The surface this nanobody covers, on a phosphoribosyltransferase domain-containing protein from Alcaligenaceae, is a patchwork of strands and loops with a few helical residues. It mixes acidic, basic and nonpolar side chains.

Target sequence: MLRALVPSDCPLCAARSRGGLLCAACEESVCWAARTPASLGLPWRCGRCALPLPEHDTACPDCAERATAFERTIIAFDYAPPADALILQLKNGLRYGRADLLGNLLAEAVRHHVLPLAPATVLVPIPASTASLRRRGFNPAAEIARALGRDLELPVRRDLLRRDREQAKQSSLGRLGRRQAAQNLYASSPRARGLHIGLVDDVMTTGSTMHAAAAALRAAGAASVVALAAARTPGQFPAAPPRRPRAEWRG

Starting nanobody (VHH, 124 residues): AVQLQASGGGFVQPGGSLRLSCAASGFTFSSFYMGWFRQAPGKEREFVSYITDSGLTTWYADSVKGRFTISRDNSKNTVYLQMNSLRAEDTATYYCAKAKYYNMTDPQEAVIYWGQGTQVTVSS

Co-folded model of the target and the binder:
């Protein structure tokens, strides 16, 4: 509340802003593609994982082999320049300001969806590996979830999902072994039974991590899982470019 | 070709019940959201309900919440609308809809295909 009144510079263009937020022009520019219906000439998105697709009937390459354990995905922006810098800034120590910003952008994405989250939705951040916590000192997903929960007035539960295996151990496996090991990474508390869960992460790449975490929650009896990611990595079909790119951006 | 055949409409007294069915063909039913919309004469088509491709999450317009239940059977390629405690204002043509939802502004904009519709008339 009070932080929103503090003068600050826009993280992307340095124009006047408040509370560490993007200025209105930058927010529109980088979030437009995730907020705008495909009927306005933008790429379609997979309804499950939000991957940009060329046509509404295109089989999603990230979801093609199985139904994901999460029902749908809401994102704030595509993981591409210039907006990818916001994720990097959070990970590199600007945690309080960037977590509030990313949580706000994701909350606005949730509000732009005319189909709301289920009533009494509980936010659950994807747990970080021990190695990541030691190196970074915090879990980016947890910080985004805290800010998102404050903005949407939803509870955040960190006790429903835990990580069972060390990420560094998995990096020694081949590509197929890493995907299988990721699917076994998580265990859920039985207290997830009957809950509608918003599963929070900073970036969704292929959705494998999100699926593994969601599958653990569903196995524990969660009623539904919605994926909530600040950013979505595009695949072979590119994301729409930023609307009205800013000359001040690097890149 | 995509076909959405809605059925189960009819005449019913206030307080009565009806169950609508929508049989789908020509696409992979289990990969799409399904919805129900309705349109009374002289009015715009309005959202009634959506259901996710898995069937685990549902949404309802405020005017029908608590009285209507959407469900689906992916093995039969069919979506249902159970309508209880019907009122005169529920009188409309009801349309089944195939959707691929990622639209944030209007549920109708997510609709890819419309069924032919089935008439529901609630009158004493």
């Amino acid at each position: 509340m009070l932080r929103a009144l503090v003068p600050s510079d826009c993280p992307l263009c340095a124009a006047r802003s408040r509370g560490g937020l993007l200025c209105a022009a930058c927010e529109e520019s980088v979030c437009w593609a995730a907020r705008t219906p495909a009927s306005l000439g933008l790429p379609w998105r997979c309804g499950r994982c939000a991957l940009p697709l060329p046509e509404h009937d295109t089989a999603c390459p990230d979801c093609a082999e199985r139904a994901t354990a999460f029902e749908r995905t809401i994102i704030a922006f595509d993981y591409a320049p210039p907006a990818d810098a916001l994720i990097l800034q959070l990970k590199n120590g600007l945690r309080y300001g960037r977590a509030d910003l990313l949580g706000n952008l994701l909350a606005e994405a949730v509000r732009h969806h005319v189909l709301p989250l289920a009533p009494a939705t509980v936010l659950v951040p994807i747990p970080a590996s021990t190695a990541s916590l030691r190196r970074r000192g915090f879990n980016p997903a947890a910080e985004i979830a805290r800010a998102l929960g404050r903005d949407l007035e939803l509870p955040v539960r960190r006790d429903l999902l835990r990580r069972d295996r060390e990420q560094a151990k998995q990096s020694s496996l081949g590509r197929l072994g890493r995907r299988q090991a990721a699917q076994n990474l998580y265990a859920s508390s039985p207290r997830a039974r009957g809950l509608h869960i918003g599963l929070v992460d900073d970036v969704m790449t292929t959705g494998s991590t999100m699926h593994a975490a969601a599958a653990a929650l569903r196995a524990a009896g969660a009623a539904s899982v919605v994926a909530l990611a600040a950013a979505r990595t595009p695949g072979q079909f590119p994301a729409a470019p930023p609307r009205r790119p800013r000359a001040e951006w690097r890149g | 070709a995509v076909q959405l055949q809605a059925s189960g409409g009819g005449f019913v007294q206030p307080g009565g019940s009806l169950r609508l069915s929508c049989a789908a063909s020509g696409f992979t039913f289990s990969s799409f959201y399904m919805g129900w919309f309705r349109q009374a004469p002289g009015k715009e088509r309005e959202f009634v309900s959506y259901i996710t491709d898995s069937g685990l999450t549902t949404w309802y317009a405020d005017s029908v919440k608590g009285r209507f239940t959407i469900s689906r059977d992916n093995s039969k390629n069919t979506v249902y609308l159970q309508m209880n405690s019907l009122r005169a204002e529920d009188t409309a043509t009801y349309y089944c809809a195939k959707a691929k939802y990622y639209n944030m502004t209007d549920p109708q904009e997510a609709v890819i295909y419309w069924g032919q519709g089935t008439q529901v008339t609630v009158s004493s």

All structures and binding outcomes here are computed rather than measured. Residues are numbered sequentially along each chain, not by an antibody scheme. Each variant makes one swap in a binding loop (CDR) of the template, the best design so far, and is compared with that template.

The first variant carries p.Tyr33Gly, and its predicted affinity for the target worsens. This CDR1 swap removes an aromatic ring and frees the backbone, which could make the loop less well ordered. Neither the starting design nor the variant can be placed reliably on the target, so no particular contact can be blamed.

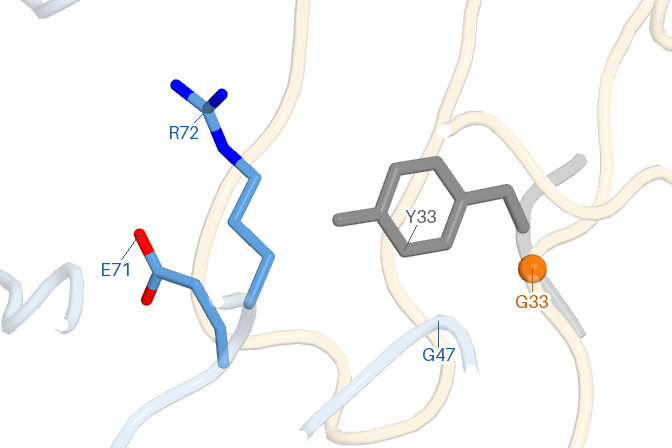
The p.Tyr33Gly site, with the old residue in gray, the new one in orange, and target Gly47, Glu71 and Arg72 in blue. These views use one predicted model apiece and draw its polar contacts as dashes; the text goes by what most predictions agree on, which may be fewer bonds.

With p.Ile112Asn, the binder is predicted to hold the target more loosely. A branched hydrocarbon in CDR3 becomes a polar amide of similar size. The position may prefer a nonpolar side chain, but with both poses uncertain, that inference rests on chemistry alone.

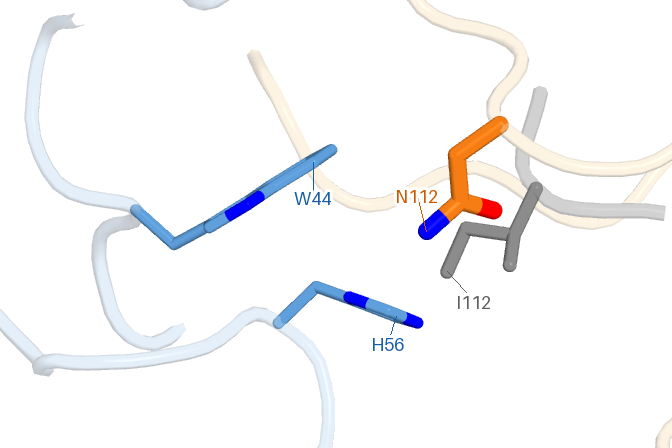
The p.Ile112Asn swap, shown with target Trp44 and His56.

Following p.Leu56Asn, computed affinity decreases relative to the template. This is a similar exchange in CDR2. An amide costs more to remove from water than leucine does, which might account for the loss, although there is no dependable pose in which to check.

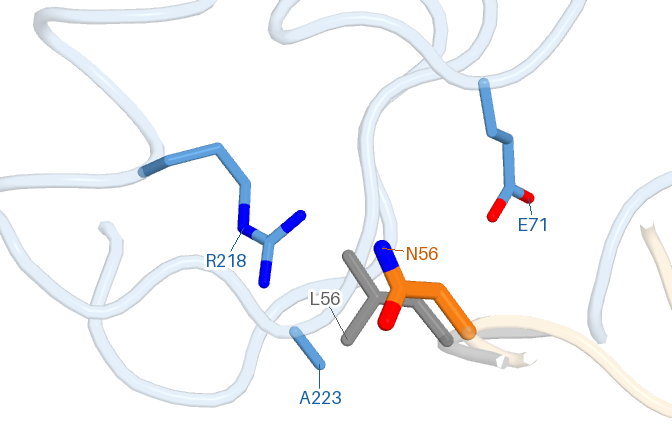
The p.Leu56Asn swap, shown with target Glu71, Arg218 and Ala223.

For p.Thr57Arg, the predicted verdict is a loss. A compact hydroxyl-bearing residue in CDR2 gives way to a long, positively charged one. The binder's placement remains unresolved, leaving open whether bulk, charge or the missing hydroxyl is responsible.

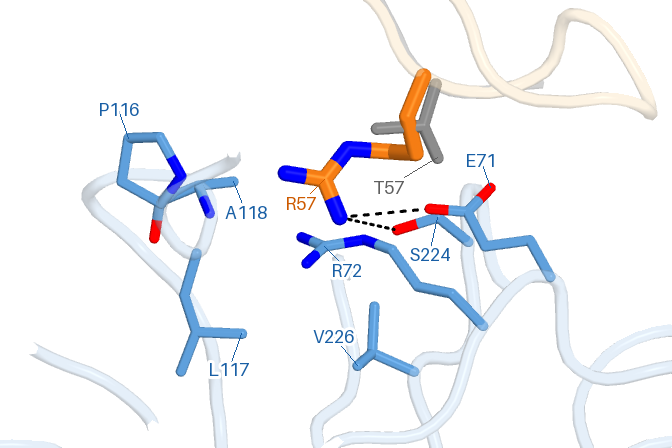
The p.Thr57Arg swap, with target residues including Glu71, Arg72, Pro116 and Ser224.

The swap p.Ser54Asp is expected to weaken binding. It puts a negative charge on a short CDR2 side chain, and such a charge is costly at an interface unless it finds a partner. The model is too uncertain to show whether that happens here. The starting design remains the template.

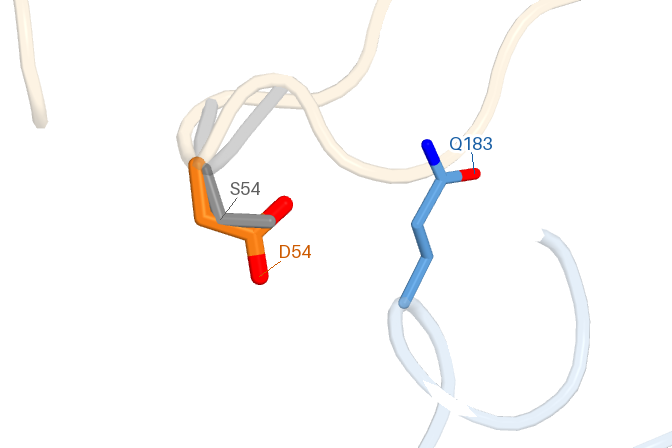
The p.Ser54Asp swap and target Gln183, with the old binder laid onto the new pose.

The modelled effect of p.Lys100Gln on affinity is beneficial. The binder now adopts a well-defined pose, in which Gln100 of CDR3 rests against target Leu53 and His56 and hydrogen-bonds to the backbone of target Thr58. Glutamine keeps much of lysine's reach but is neutral and can both donate and accept hydrogen bonds, which plausibly suits this stretch of loop. This variant becomes the template.

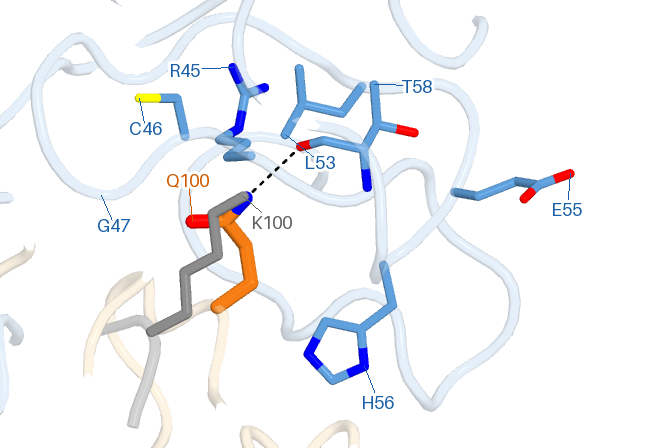
The p.Lys100Gln swap, with target residues including Gly47, Leu53, His56 and Thr58.

Next is p.Thr57Ser, with predicted affinity about the same. Binder Thr57 hydrogen-bonds to target Glu71, and serine preserves that bond while also lying against the glutamate. Elsewhere, binder Thr105 gains contact with target Val114. The shared hydroxyl appears to matter more than threonine's methyl group, which would also fit the poorer result with arginine. The template keeps Thr57.

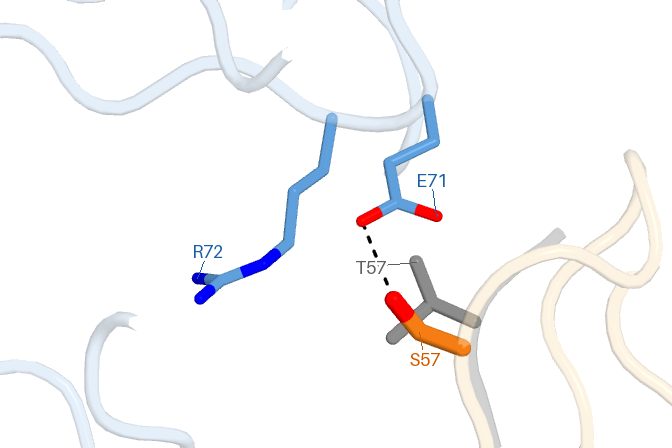
The p.Thr57Ser swap, shown with target Glu71 and Arg72.

With p.Asn103Leu, the binder is predicted to hold the target far more loosely. In the template, Asn103 of CDR3 sits against target His113 and hydrogen-bonds to the backbone of target Val114. Leucine is similar in size, but its side chain cannot form hydrogen bonds, and the variant has no trustworthy pose. The amide probably helps fix CDR3 to the target.

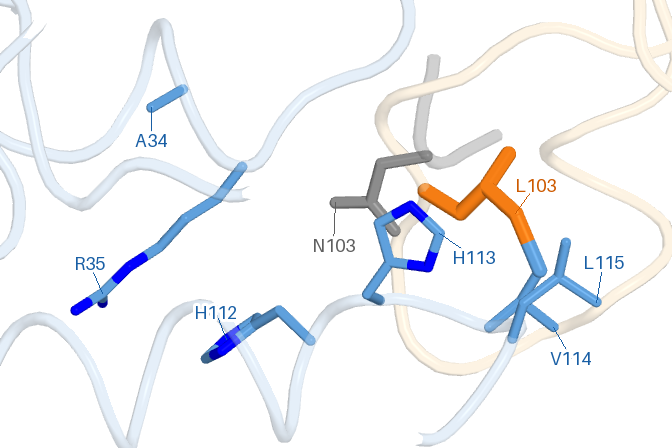
The p.Asn103Leu swap, with target residues including Ala34, Arg35, His113 and Val114.

Following p.Ser54Leu, computed affinity increases greatly over the template. Binder Ser54 makes no consistent contact, whereas leucine reaches target Arg48 and Ala67. Although arginine is charged at its tip, its stem is hydrocarbon, and together with alanine it can offer a nonpolar resting place. That would explain why leucine outperforms both serine and the earlier aspartate. Leu54 joins Gln100 in the template.

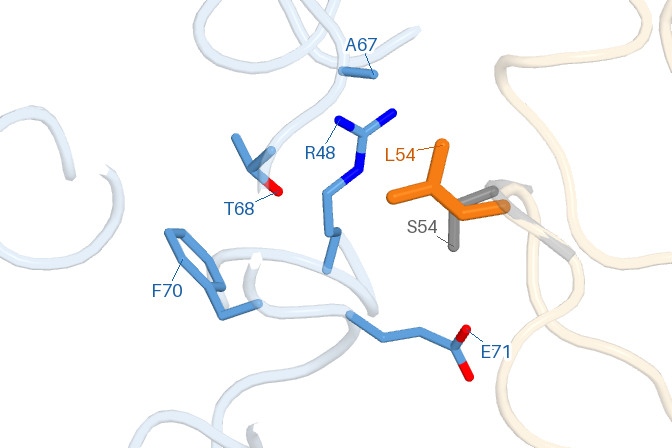
The p.Ser54Leu swap, shown with target Arg48, Ala67, Thr68, Phe70 and Glu71.

For p.Asp53Lys, the predicted verdict is a large loss. Asp53 in CDR2 forms a salt bridge with target Arg48, and with lysine in its place the binder can no longer be positioned with confidence. Reversing the charge likely turns attraction into repulsion. Notice that in the template one target arginine serves two binder neighbors, pairing with Asp53 while supporting Leu54.

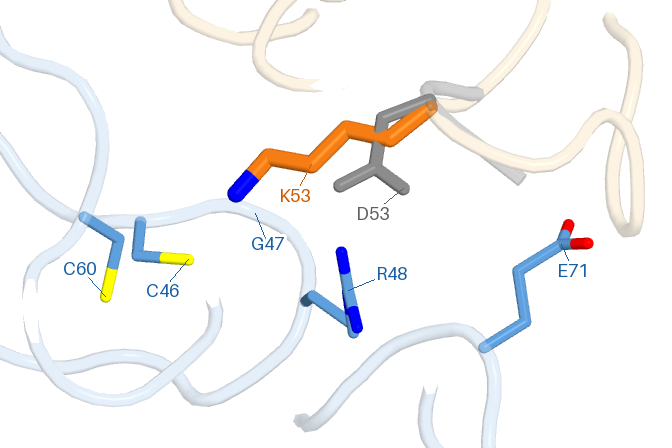
The p.Asp53Lys variant laid onto the earlier design's pose, with target residues including Gly47, Arg48 and Glu71.

The swap p.Leu54Thr is expected to weaken binding. Where binder Leu54 nestles against target Arg48 and Ala67, threonine only grazes target Arg48 and Glu71. It is shorter and more polar, and it branches close to the backbone. Taken with serine and aspartate, it suggests that this position needs nonpolar reach.

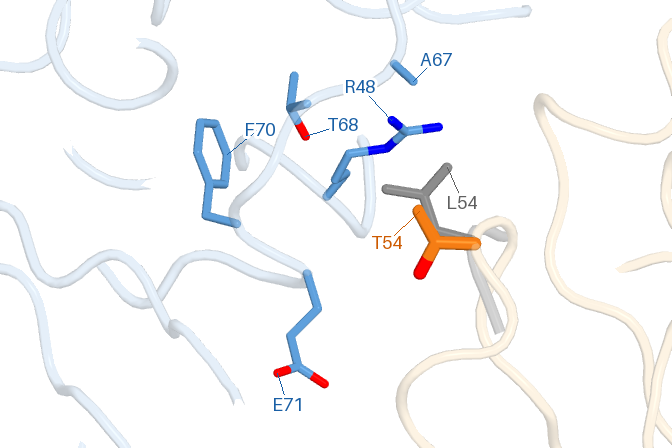
The p.Leu54Thr swap, shown with target Arg48, Ala67, Thr68, Phe70 and Glu71.

The modelled effect of p.Thr57His on affinity is detrimental. In the current template, Thr57 hydrogen-bonds to target Glu71 through both backbone and side chain, and also touches target Leu115. Histidine lies against Glu71 but keeps neither the bonds nor the leucine contact. Since serine is tolerated and arginine is not, a small hydroxyl-bearing residue seems the best fit.

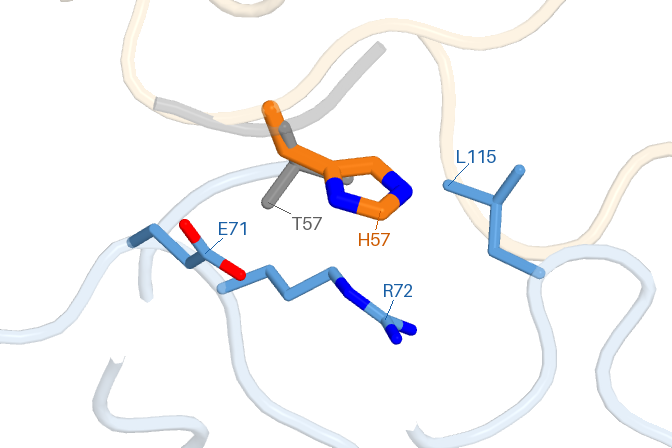
The p.Thr57His swap, shown with target Glu71, Arg72 and Leu115.

The next variant carries p.Asp53Pro, and predicted affinity worsens. The salt bridge to target Arg48 disappears, and proline merely brushes target Glu71. Binder Phe32 also loses target Thr58 and Ala59, and binder Thr57 loses its side-chain bond to Glu71. A new contact between binder Trp59 and target Arg72 does not compensate. The penalty is smaller than with lysine, consistent with removing a charge being less harmful than reversing it.

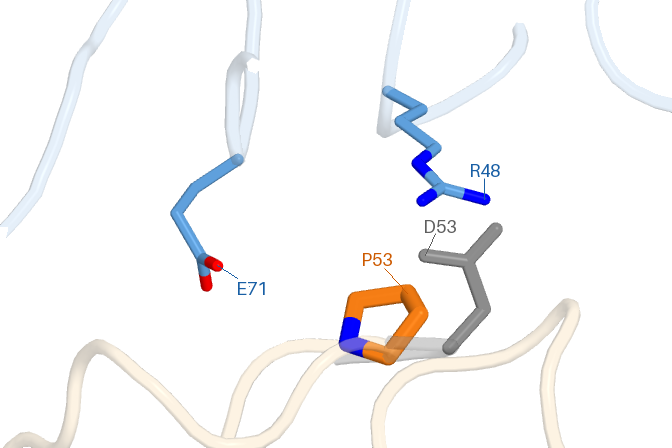
The p.Asp53Pro swap, shown with target Arg48 and Glu71.

With p.Tyr101Ser, the binder is predicted to hold the target much more loosely. Tyr101 in CDR3 only skims target Arg45, Gly47 and Val114, while serine sits against Gly47 and bonds to its backbone, so local contacts do not explain the result. The whole pose shifts, however. Binder Phe32 moves from target Thr58 and Ala59 to His56, binder Tyr33 loses its bond to the Gly47 backbone, and binder Tyr33 and Tyr50 meet target Leu115. The large ring at position 101 may help set how the binder is seated.

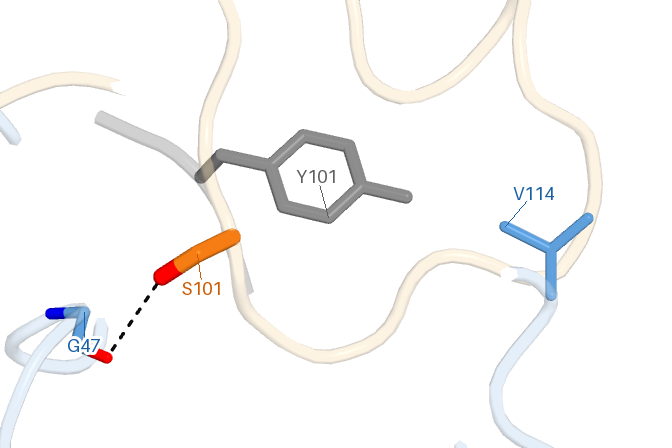
The p.Tyr101Ser swap, shown with target Gly47 and Val114.

Following p.Lys98Asn, computed affinity falls far below the template's. Lys98 in CDR3 forms a salt bridge with target Asp57, whereas the shorter, neutral asparagine finds no lasting partner. Binder Phe32 also parts from target Thr58 and Ala59, and binder Tyr33 loses its bond to the backbone of target Gly47. The charge pair may anchor the binder to the loop that carries Asp57, Thr58 and Ala59.

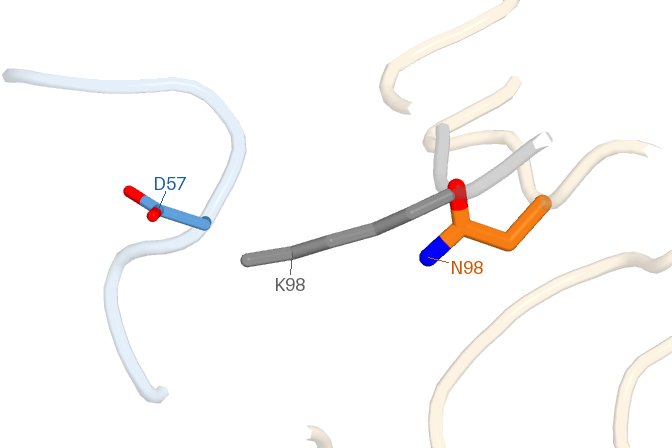
The p.Lys98Asn swap, shown with target Asp57.

For p.Lys98Arg, the predicted verdict is a loss. Arginine retains the positive charge, yet it hydrogen-bonds to the backbone of target Asp57 instead of forming the salt bridge. Binder Tyr50 gains target Leu115, and binder Trp59 both touches target Pro116 and bonds to its backbone, but binder Phe32 and Tyr33 let go of target Thr58 and Gly47, respectively. The drop is milder than with asparagine, suggesting that charge helps but that lysine's length and compact tip matter too.

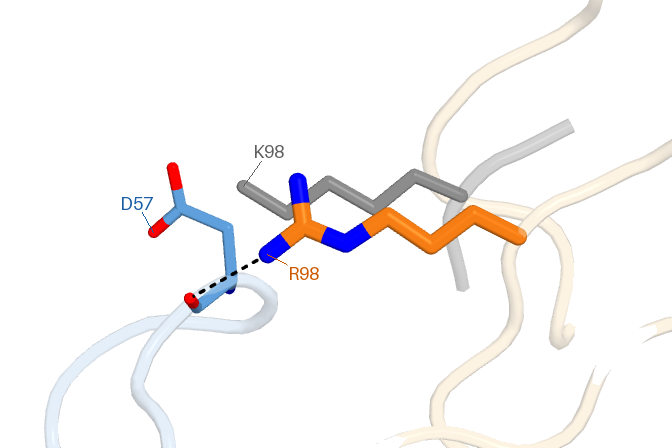
The p.Lys98Arg swap, shown with target Asp57.

The swap p.Pro107Val is expected to improve binding. Pro107 in CDR3 has no stable contact, while valine settles against target Leu115. Binder Tyr50 joins it there, and binder Trp59 gains contact with target Arg72 and a bond to the backbone of target Pro116. In exchange, binder Tyr33 leaves target Gly47, and binder Asn103 loses its bond to the backbone of target Val114. Covering the nonpolar Leu115 is a plausible source of the gain, and release from proline's backbone constraint may contribute. Val107 is carried forward.

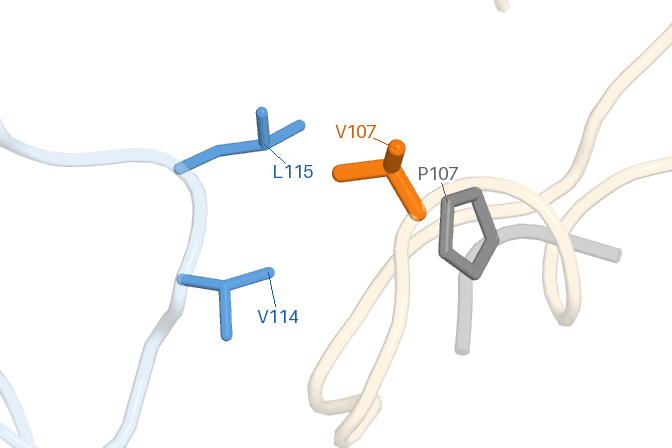
The p.Pro107Val swap, shown with target Val114 and Leu115.

The best design overall is p.Ser54Leu + p.Lys100Gln + p.Pro107Val. It is predicted to bind far better than the start, and its interface is modelled with confidence.

Final sequence: AVQLQASGGGFVQPGGSLRLSCAASGFTFSSFYMGWFRQAPGKEREFVSYITDLGLTTWYADSVKGRFTISRDNSKNTVYLQMNSLRAEDTATYYCAKAQYYNMTDVQEAVIYWGQGTQVTVSS

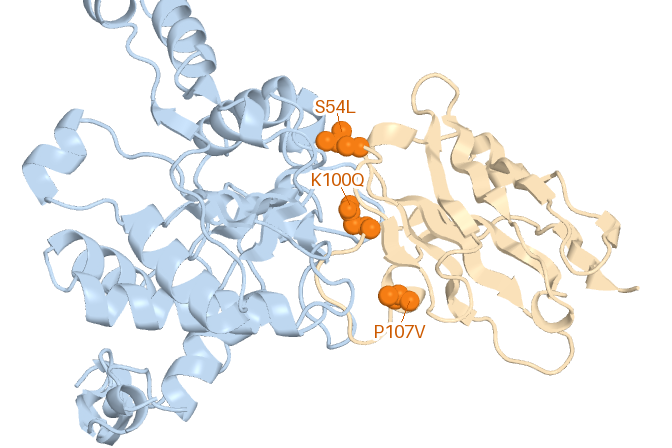
The whole final complex, with the target in pale blue, the binder in pale orange, and the side chains changed by p.Ser54Leu + p.Lys100Gln + p.Pro107Val as orange spheres.

Against this target, the predictions favor two charge pairs: binder Asp53 with target Arg48, and binder Lys98 with target Asp57. In CDR2, they favor leucine at position 54, which in the final model lies against target Arg48 and Glu71, and threonine or serine at 57 to bond with Glu71. Binder Thr52 and Leu56 engage that same glutamate, with Leu56 also reaching target Arg218 and Ser224.

In CDR3, the predictions favor neutral amides that can bond to the target's backbone. In the final model, binder Gln100 bonds to target Gly47 and Thr58, and binder Asn103 to target Ala34 and Arg35. Nonpolar and aromatic side chains suit target Leu115, which is covered by binder Tyr50, Trp59, Tyr101 and Val107, while binder Ile112 rests against target His56 and Asp57.

The binder changes that the predictions disfavor are removing or reversing the charge at 53, replacing Lys98 even with arginine, and placing short polar residues at 54, 56 or 112. They also argue against bulky residues at 57, lysine at 100 and leucine at 103. Finally, they favor keeping Tyr33 and Tyr101, since losing a ring can cost predicted affinity even where its direct contacts do not show why.